Student: The target is a YlxR domain-containing protein from Humidesulfovibrio mexicanus, possibly just one domain of it: MTTAELATGPVRMCCICRQRRAKAELLRHVRAATGEGFVPDPRGIMPGRGLYVCDQGECRERFLRYGDRRKKR

The starting binder is an antibody Fv: VH: QVQLVQSGAEVKKPGSSVKVSCKASGYTFTGSMYNWVRQAPGQGLEWMGWIIPFIDTPYYNPKFKGRVTITADKSTSTAYMELSSLRSEDTAVYYCARVRFNSNYVYWGQGTTVTVSS VL: DIVMTQSPDSLAVSLGERATINCRSSQSVLYSNGNNALEWYQQKPGQPPKLLIYKASNRASGVPDRFSGSGSGTDFTLTISSLQAEDVAVYYCFHSYSEPYTFGGGTKVEIK

In silico complex, binder last:
Amino acid sequence: MTTAELATGPVRMCCICRQRRAKAELLRHVRAATGEGFVPDPRGIMPGRGLYVCDQGECRERFLRYGDRRKKR
Amino acid sequence: QVQLVQSGAEVKKPGSSVKVSCKASGYTFTGSMYNWVRQAPGQGLEWMGWIIPFIDTPYYNPKFKGRVTITADKSTSTAYMELSSLRSEDTAVYYCARVRFNSNYVYWGQGTTVTVSS
Amino acid sequence: DIVMTQSPDSLAVSLGERATINCRSSQSVLYSNGNNALEWYQQKPGQPPKLLIYKASNRASGVPDRFSGSGSGTDFTLTISSLQAEDVAVYYCFHSYSEPYTFGGGTKVEIK
Repeated sequence: MTTAELATGPVRMCCICRQRRAKAELLRHVRAATGEGFVPDPRGIMPGRGLYVCDQGECRERFLRYGDRRKKR
Repeated sequence: QVQLVQSGAEVKKPGSSVKVSCKASGYTFTGSMYNWVRQAPGQGLEWMGWIIPFIDTPYYNPKFKGRVTITADKSTSTAYMELSSLRSEDTAVYYCARVRFNSNYVYWGQGTTVTVSS
Repeated sequence: DIVMTQSPDSLAVSLGERATINCRSSQSVLYSNGNNALEWYQQKPGQPPKLLIYKASNRASGVPDRFSGSGSGTDFTLTISSLQAEDVAVYYCFHSYSEPYTFGGGTKVEIK
């Protein structure tokens, strides 16, 4: 109910740190067609469930490891 | 107010290189994909490649294999395109185009004229 | 590489009349979610390109409603329902479905 209520423009949550950010500060990713790993979708146009990652701290690096864990079944 | 300001016109000799800059302002530099597009005199638009500064990864049109390098400097909010081994057919206006993440907003720089002549 | 073929190369239209520009891609640019990775750009003399239409049929912000896009998959059309003097430009279709991205050859629109 705080900063998100005062923001103008769309807001999304980073899937790693779970902080809300302006949508334009987040890079959308979708599962690769091969089923292994993620691909960036900067236009937000590709099919599938989107995961948004922010440029803060180590979120990008941890996101890559998140994708690797999902590959282990 | 979103702006993309490109470096000034250049005259180059065959065999040399050129590096064009594209300085972004108006919002977060890493919240966009940057494309480079050129246009030879009287001709159409030709896509050269993109960079996503967020992941610091470029992608190049194979037509320019080995001659184009696209980089980004987060500290100065500037994207760069360098074209090496210049030939007369590289004479063109070079544009950067900024695609804001997750949106339909595309912003273009003013263009940089590069003339390659002996 | 996906080849984008525009027709006609040039078009002369009287003020207030309809202009129709066609674009064909050599491969489908339609994603399974129904999104076409297809854009239309307008370029006036001495200016950079300007986005008119995204996802084949959506007008970009500030674009007059006389501009419309239609089609899906491999066949696309840009229509200017009532040509105005300021619409004199070259129009390009463009795909972002897969790298390399490519533009159509362009269609020059002039006043008859």

Where does it sit?

Tutor: Mainly against target K23 to L27, the stretch from P40 to P47, and the area around D55, numbering each chain sequentially. None of these binders has been made or assayed; structures and binding effects alike are predictions.

Student: What does the first round, VH V99P with VL Y101D, do?

Tutor: Predicted binding is weaker, so the start remains the baseline. VH V99 rests against target R43 and VL Y101 grazes it, while neither replacement holds a contact. Either substitution could be responsible.

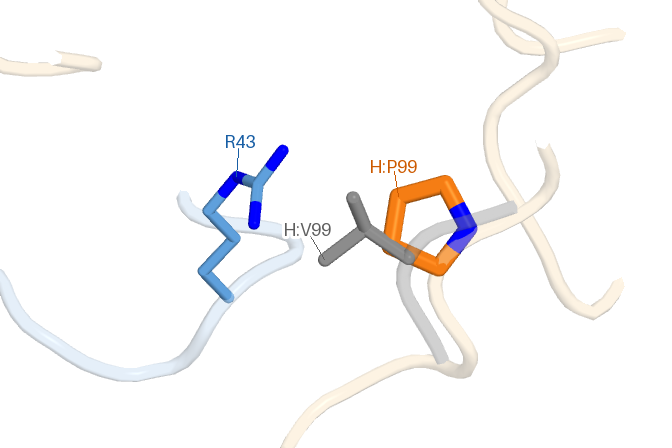
VH V99P near target R43, with the old side chain gray, the new one orange and the target blue. These views use one predicted model apiece and draw its polar contacts as dashes; only those that persist from model to model count as bonds in the text.

Student: What about VL N35Y?

Tutor: Predicted binding is about the same, and the baseline stays. Tyrosine still lies against target I45 but loses asparagine's hydrogen bond to its backbone. A new contact between VH I55 and target L27 may compensate.

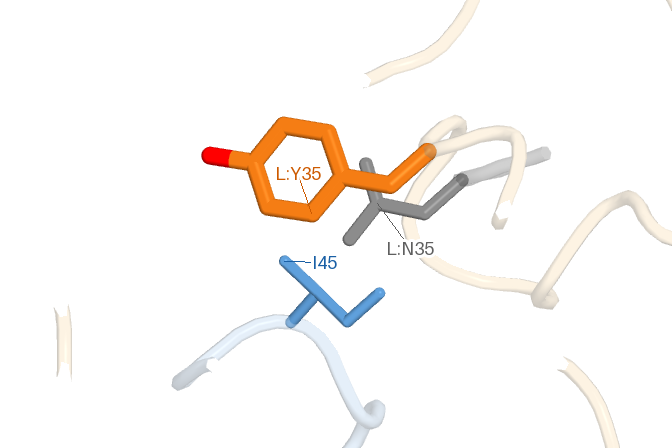
VL N35Y beside target I45.

Student: And VL N36Y/F94Y?

Tutor: The prediction hardly moves, so neither is kept. Before and after, these positions only brush target I45 and R43, respectively. Elsewhere, VL S96 trades packing against R43 for a hydrogen bond.

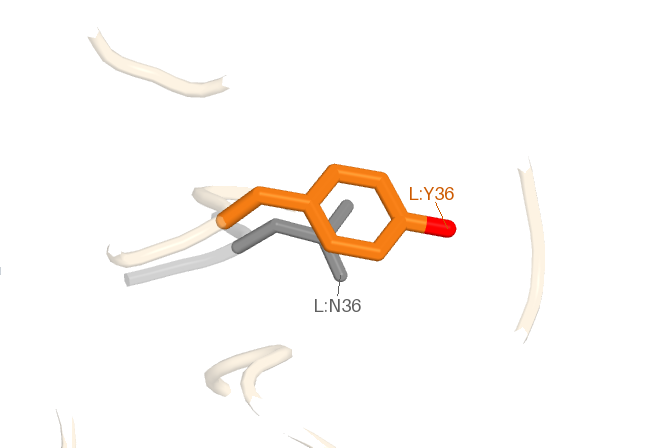
VL N36Y, with no target residue close enough to draw.

Student: How does VH M33L fare?

Tutor: It leaves predicted binding essentially unchanged and is set aside. Leucine meets target P42 as methionine does, suggesting that either hydrophobic side chain suits the proline ring.

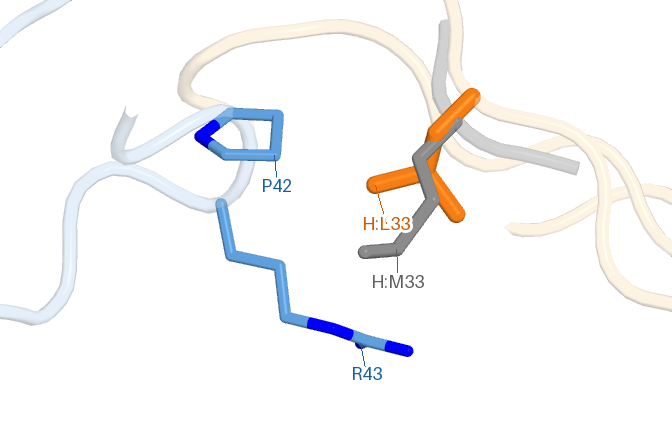
VH M33L with target P42 and R43.

Student: What happens with VH T28H?

Tutor: No real change is predicted, and threonine stays. It only skims target E25, and histidine makes no lasting contact, so the position looks peripheral.

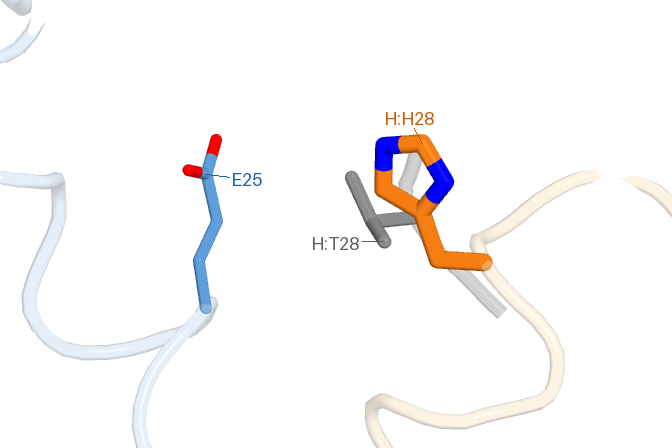
VH T28H near target E25.

Student: And VL N33W/Y101W?

Tutor: The pair is predicted to weaken binding and is dropped. VL N33 hydrogen-bonds to the backbone of target I45 and leans on P47; tryptophan loses the bond and only grazes P47. VL N35 and K55 also stop packing against I45, and VH V99 leaves target R43. VL position 101 remains marginal, so disruption around I45 is a plausible cause, though the substitutions aren't separated.

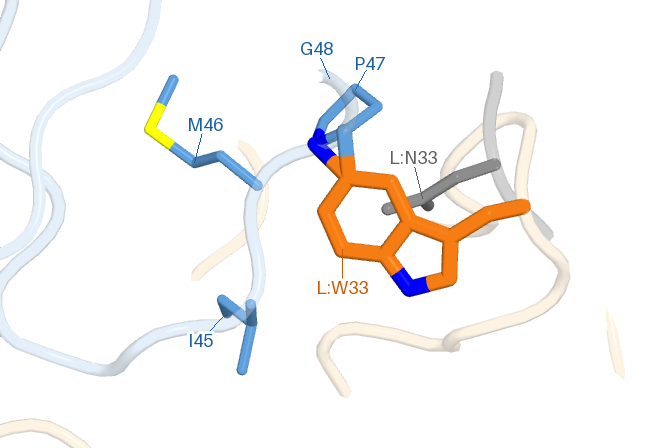
VL N33W beside target I45, M46, P47 and G48.

Student: What does VH T30R/I55E give?

Tutor: Similar predicted binding, so the baseline holds. Arginine touches target D55 but gives up threonine's hydrogen bond to it. Glutamate exchanges contact with target P40 for contact with L27 and hydrogen bonds with H29 and R60. Gains and losses may cancel.

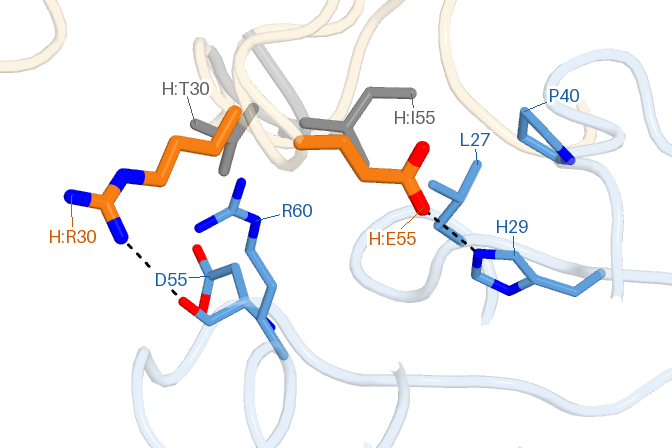
VH T30R/I55E among target L27, H29, P40, D55 and R60.

Student: What about VH N35A?

Tutor: It is roughly neutral in the prediction and isn't carried forward. Alanine loses only a glancing contact with target R43. That arginine gains VH M33 as a neighbor and loses VH V99.

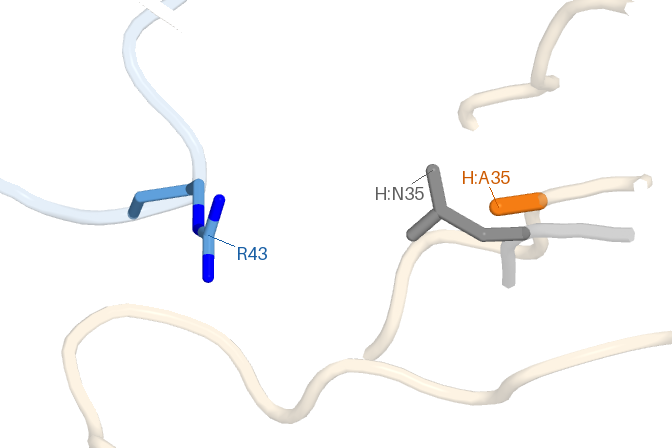
VH N35A near target R43.

Student: And VH R100F?

Tutor: Predicted binding is stronger, and this becomes the baseline. Arginine lies against target A24, whereas phenylalanine meets L6 in the target's N-terminal helix. VH Y27 also gains contact with T3 in that helix. An aromatic ring suits leucine's nonpolar surface, and recruiting this extra patch probably explains the gain.

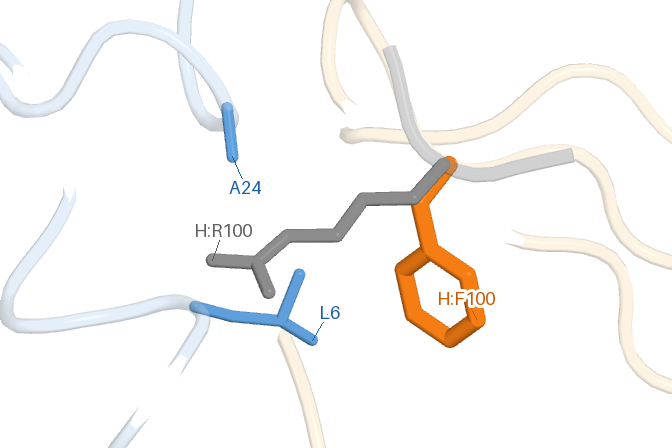
VH R100F with target L6 and A24.

Student: On that baseline, what does VL S32T/F94I do?

Tutor: Predicted binding holds level, and neither is retained. Threonine, like serine, just brushes target P47, and isoleucine loses a faint contact with R43. Neither position seems to carry much of the interface.

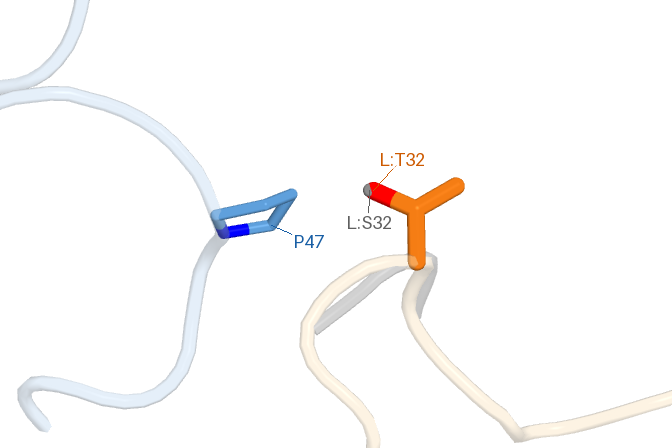
VL S32T near target P47.

Student: How about VH N104W?

Tutor: It makes little predicted difference, so asparagine stays. Tryptophan reaches target R43 and I45 where asparagine has no stable contact, and VH Y107 picks up target M1. The contacts don't explain why these additions bring no benefit.

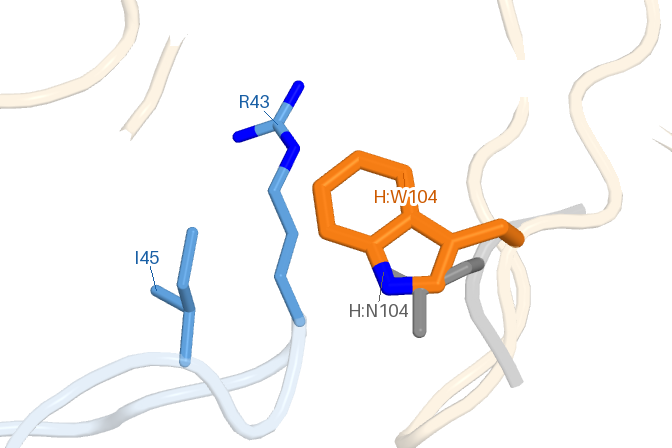
VH N104W with target R43 and I45.

Student: What comes of VH F54M?

Tutor: This substitution is predicted to strengthen binding and joins the baseline. Phenylalanine contacts target L27, V53, C54, D55 and R60, with a backbone hydrogen bond to R60. Methionine keeps only L27, C54 and D55. Its flexible chain may fit more comfortably than a rigid ring, but the contacts alone don't account for the gain.

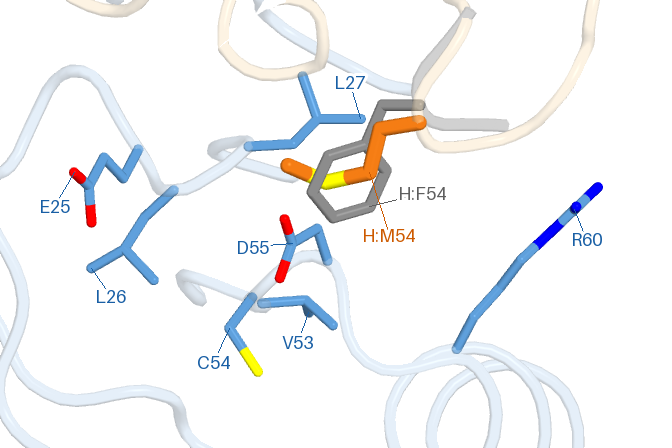
VH F54M among target E25, L26, L27, V53, C54, D55 and R60.

Student: And VH M54K at the same position?

Tutor: Predicted binding is far weaker, so methionine stays. Lysine forms a salt bridge with target D55 and a hydrogen bond to the E25 backbone, and still touches L27. However, it loses C54, and VH Y27 loses target A24. Since both phenylalanine and methionine fare better, the likely problem is that stripping water from a charged group here costs more than the polar contacts repay.

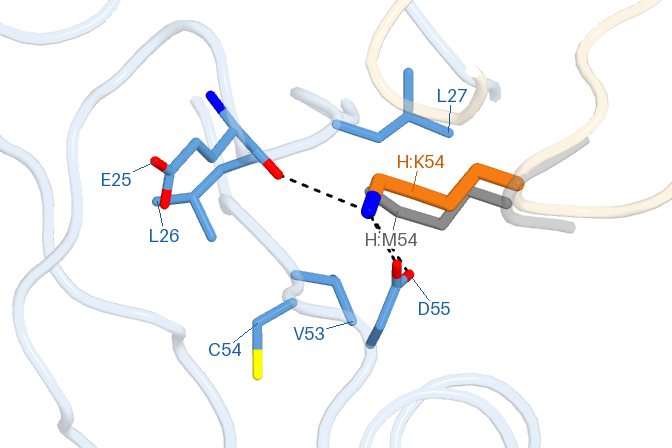
VH M54K among target E25, L26, L27, V53, C54 and D55.

Student: What about VH G31F with VL A37P?

Tutor: Together they are predicted to strengthen binding, and both enter the baseline. Glycine only grazes target A24, while phenylalanine lies against E25 and D55. Proline turns alanine's faint touch on target I45 into close packing. Filling these spaces seems to outweigh the losses, which include the VH T30 hydrogen bond to D55 and the VH M54 contact with target L27. Neither substitution can be credited alone.

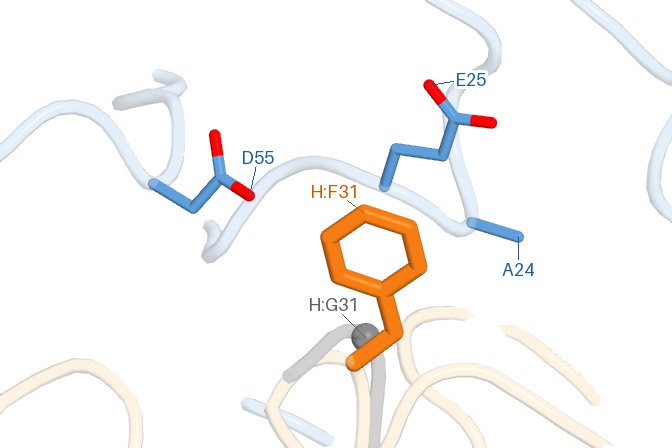
VH G31F with target A24, E25 and D55.

Student: What does VL P37K do?

Tutor: It weakens predicted binding, and proline is kept. Lysine still touches target I45, but VL S96 loses contact with target R43. A positive charge may sit poorly between a hydrophobic isoleucine and an arginine.

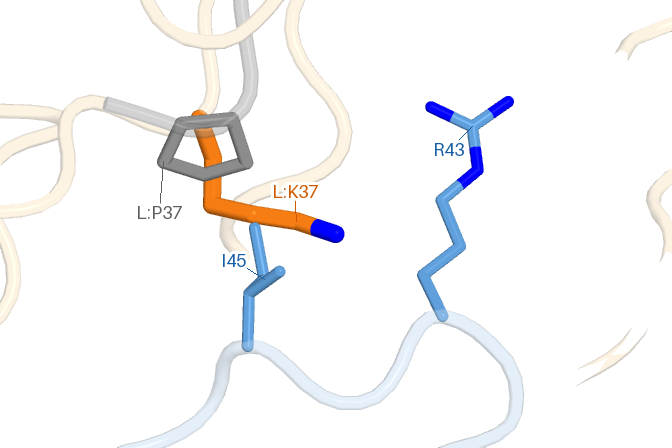
VL P37K beside target R43 and I45.

Student: And a round with VH F31M/F101P?

Tutor: Binding is predicted to be far weaker, and the pair is rejected. VH F101 spans target A24, L26, L27 and P42, whereas proline reaches only A24. Methionine keeps target E25 and D55 and adds L26, L27 and C54. Losing the central aromatic ring therefore seems the likelier cause, perhaps with proline distorting CDR-H3, though this round doesn't isolate it.

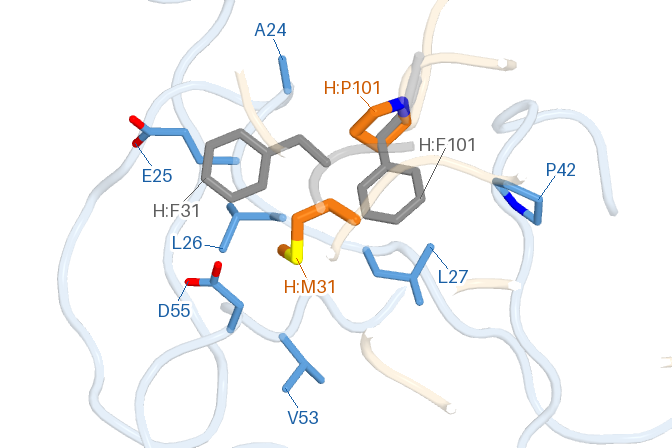
VH F31M/F101P among target A24, E25, L26, L27, P42, V53 and D55.

Student: Which design is best overall?

Tutor: The one carrying VH G31F/F54M/R100F and VL A37P. Its predicted binding is far stronger than the start's, and its interface is modelled with confidence. Its sequence is: VH: QVQLVQSGAEVKKPGSSVKVSCKASGYTFTFSMYNWVRQAPGQGLEWMGWIIPMIDTPYYNPKFKGRVTITADKSTSTAYMELSSLRSEDTAVYYCARVFFNSNYVYWGQGTTVTVSS VL: DIVMTQSPDSLAVSLGERATINCRSSQSVLYSNGNNPLEWYQQKPGQPPKLLIYKASNRASGVPDRFSGSGSGTDFTLTISSLQAEDVAVYYCFHSYSEPYTFGGGTKVEIK

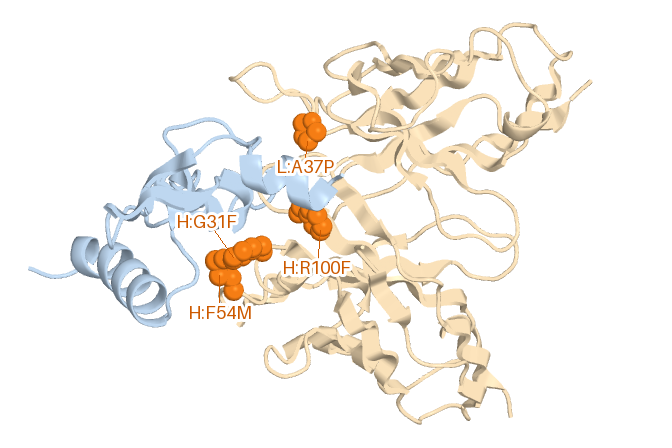
The final complex, with the target pale blue, the binder pale orange and side chains that differ from the start as orange spheres.

Student: So what does this target want from a binder?

Tutor: The predictions favor a largely nonpolar VH surface: an aromatic ring at 101 across target L26, L27 and P42, another at 100 against L6, and methionine at 54 beside C54 and D55. Hydrophobic VH M33, I52 and I55 cover the area around target P40 and P42. Phenylalanine at VH 31, against target E25 and D55, and proline at VL 37, against I45, are favored as a pair.

The favored design also keeps specific polar contacts. VH N102 hydrogen-bonds to the target backbone at K23, L26 and P42, VL N33 and N35 do so at I45, and VL E39 forms a salt bridge with target R43. VH N102 and VL E39 are never varied, so their value is inferred from the structure, and VL 35 tolerates tyrosine.

The predictions argue against lysine at VH 54 or VL 37 and, less certainly because they come in paired substitutions, against proline at VH 99 or 101 and tryptophan at VL 33. Extra contacts alone, even a salt bridge, don't ensure stronger predicted binding; the side chain has to suit its surroundings.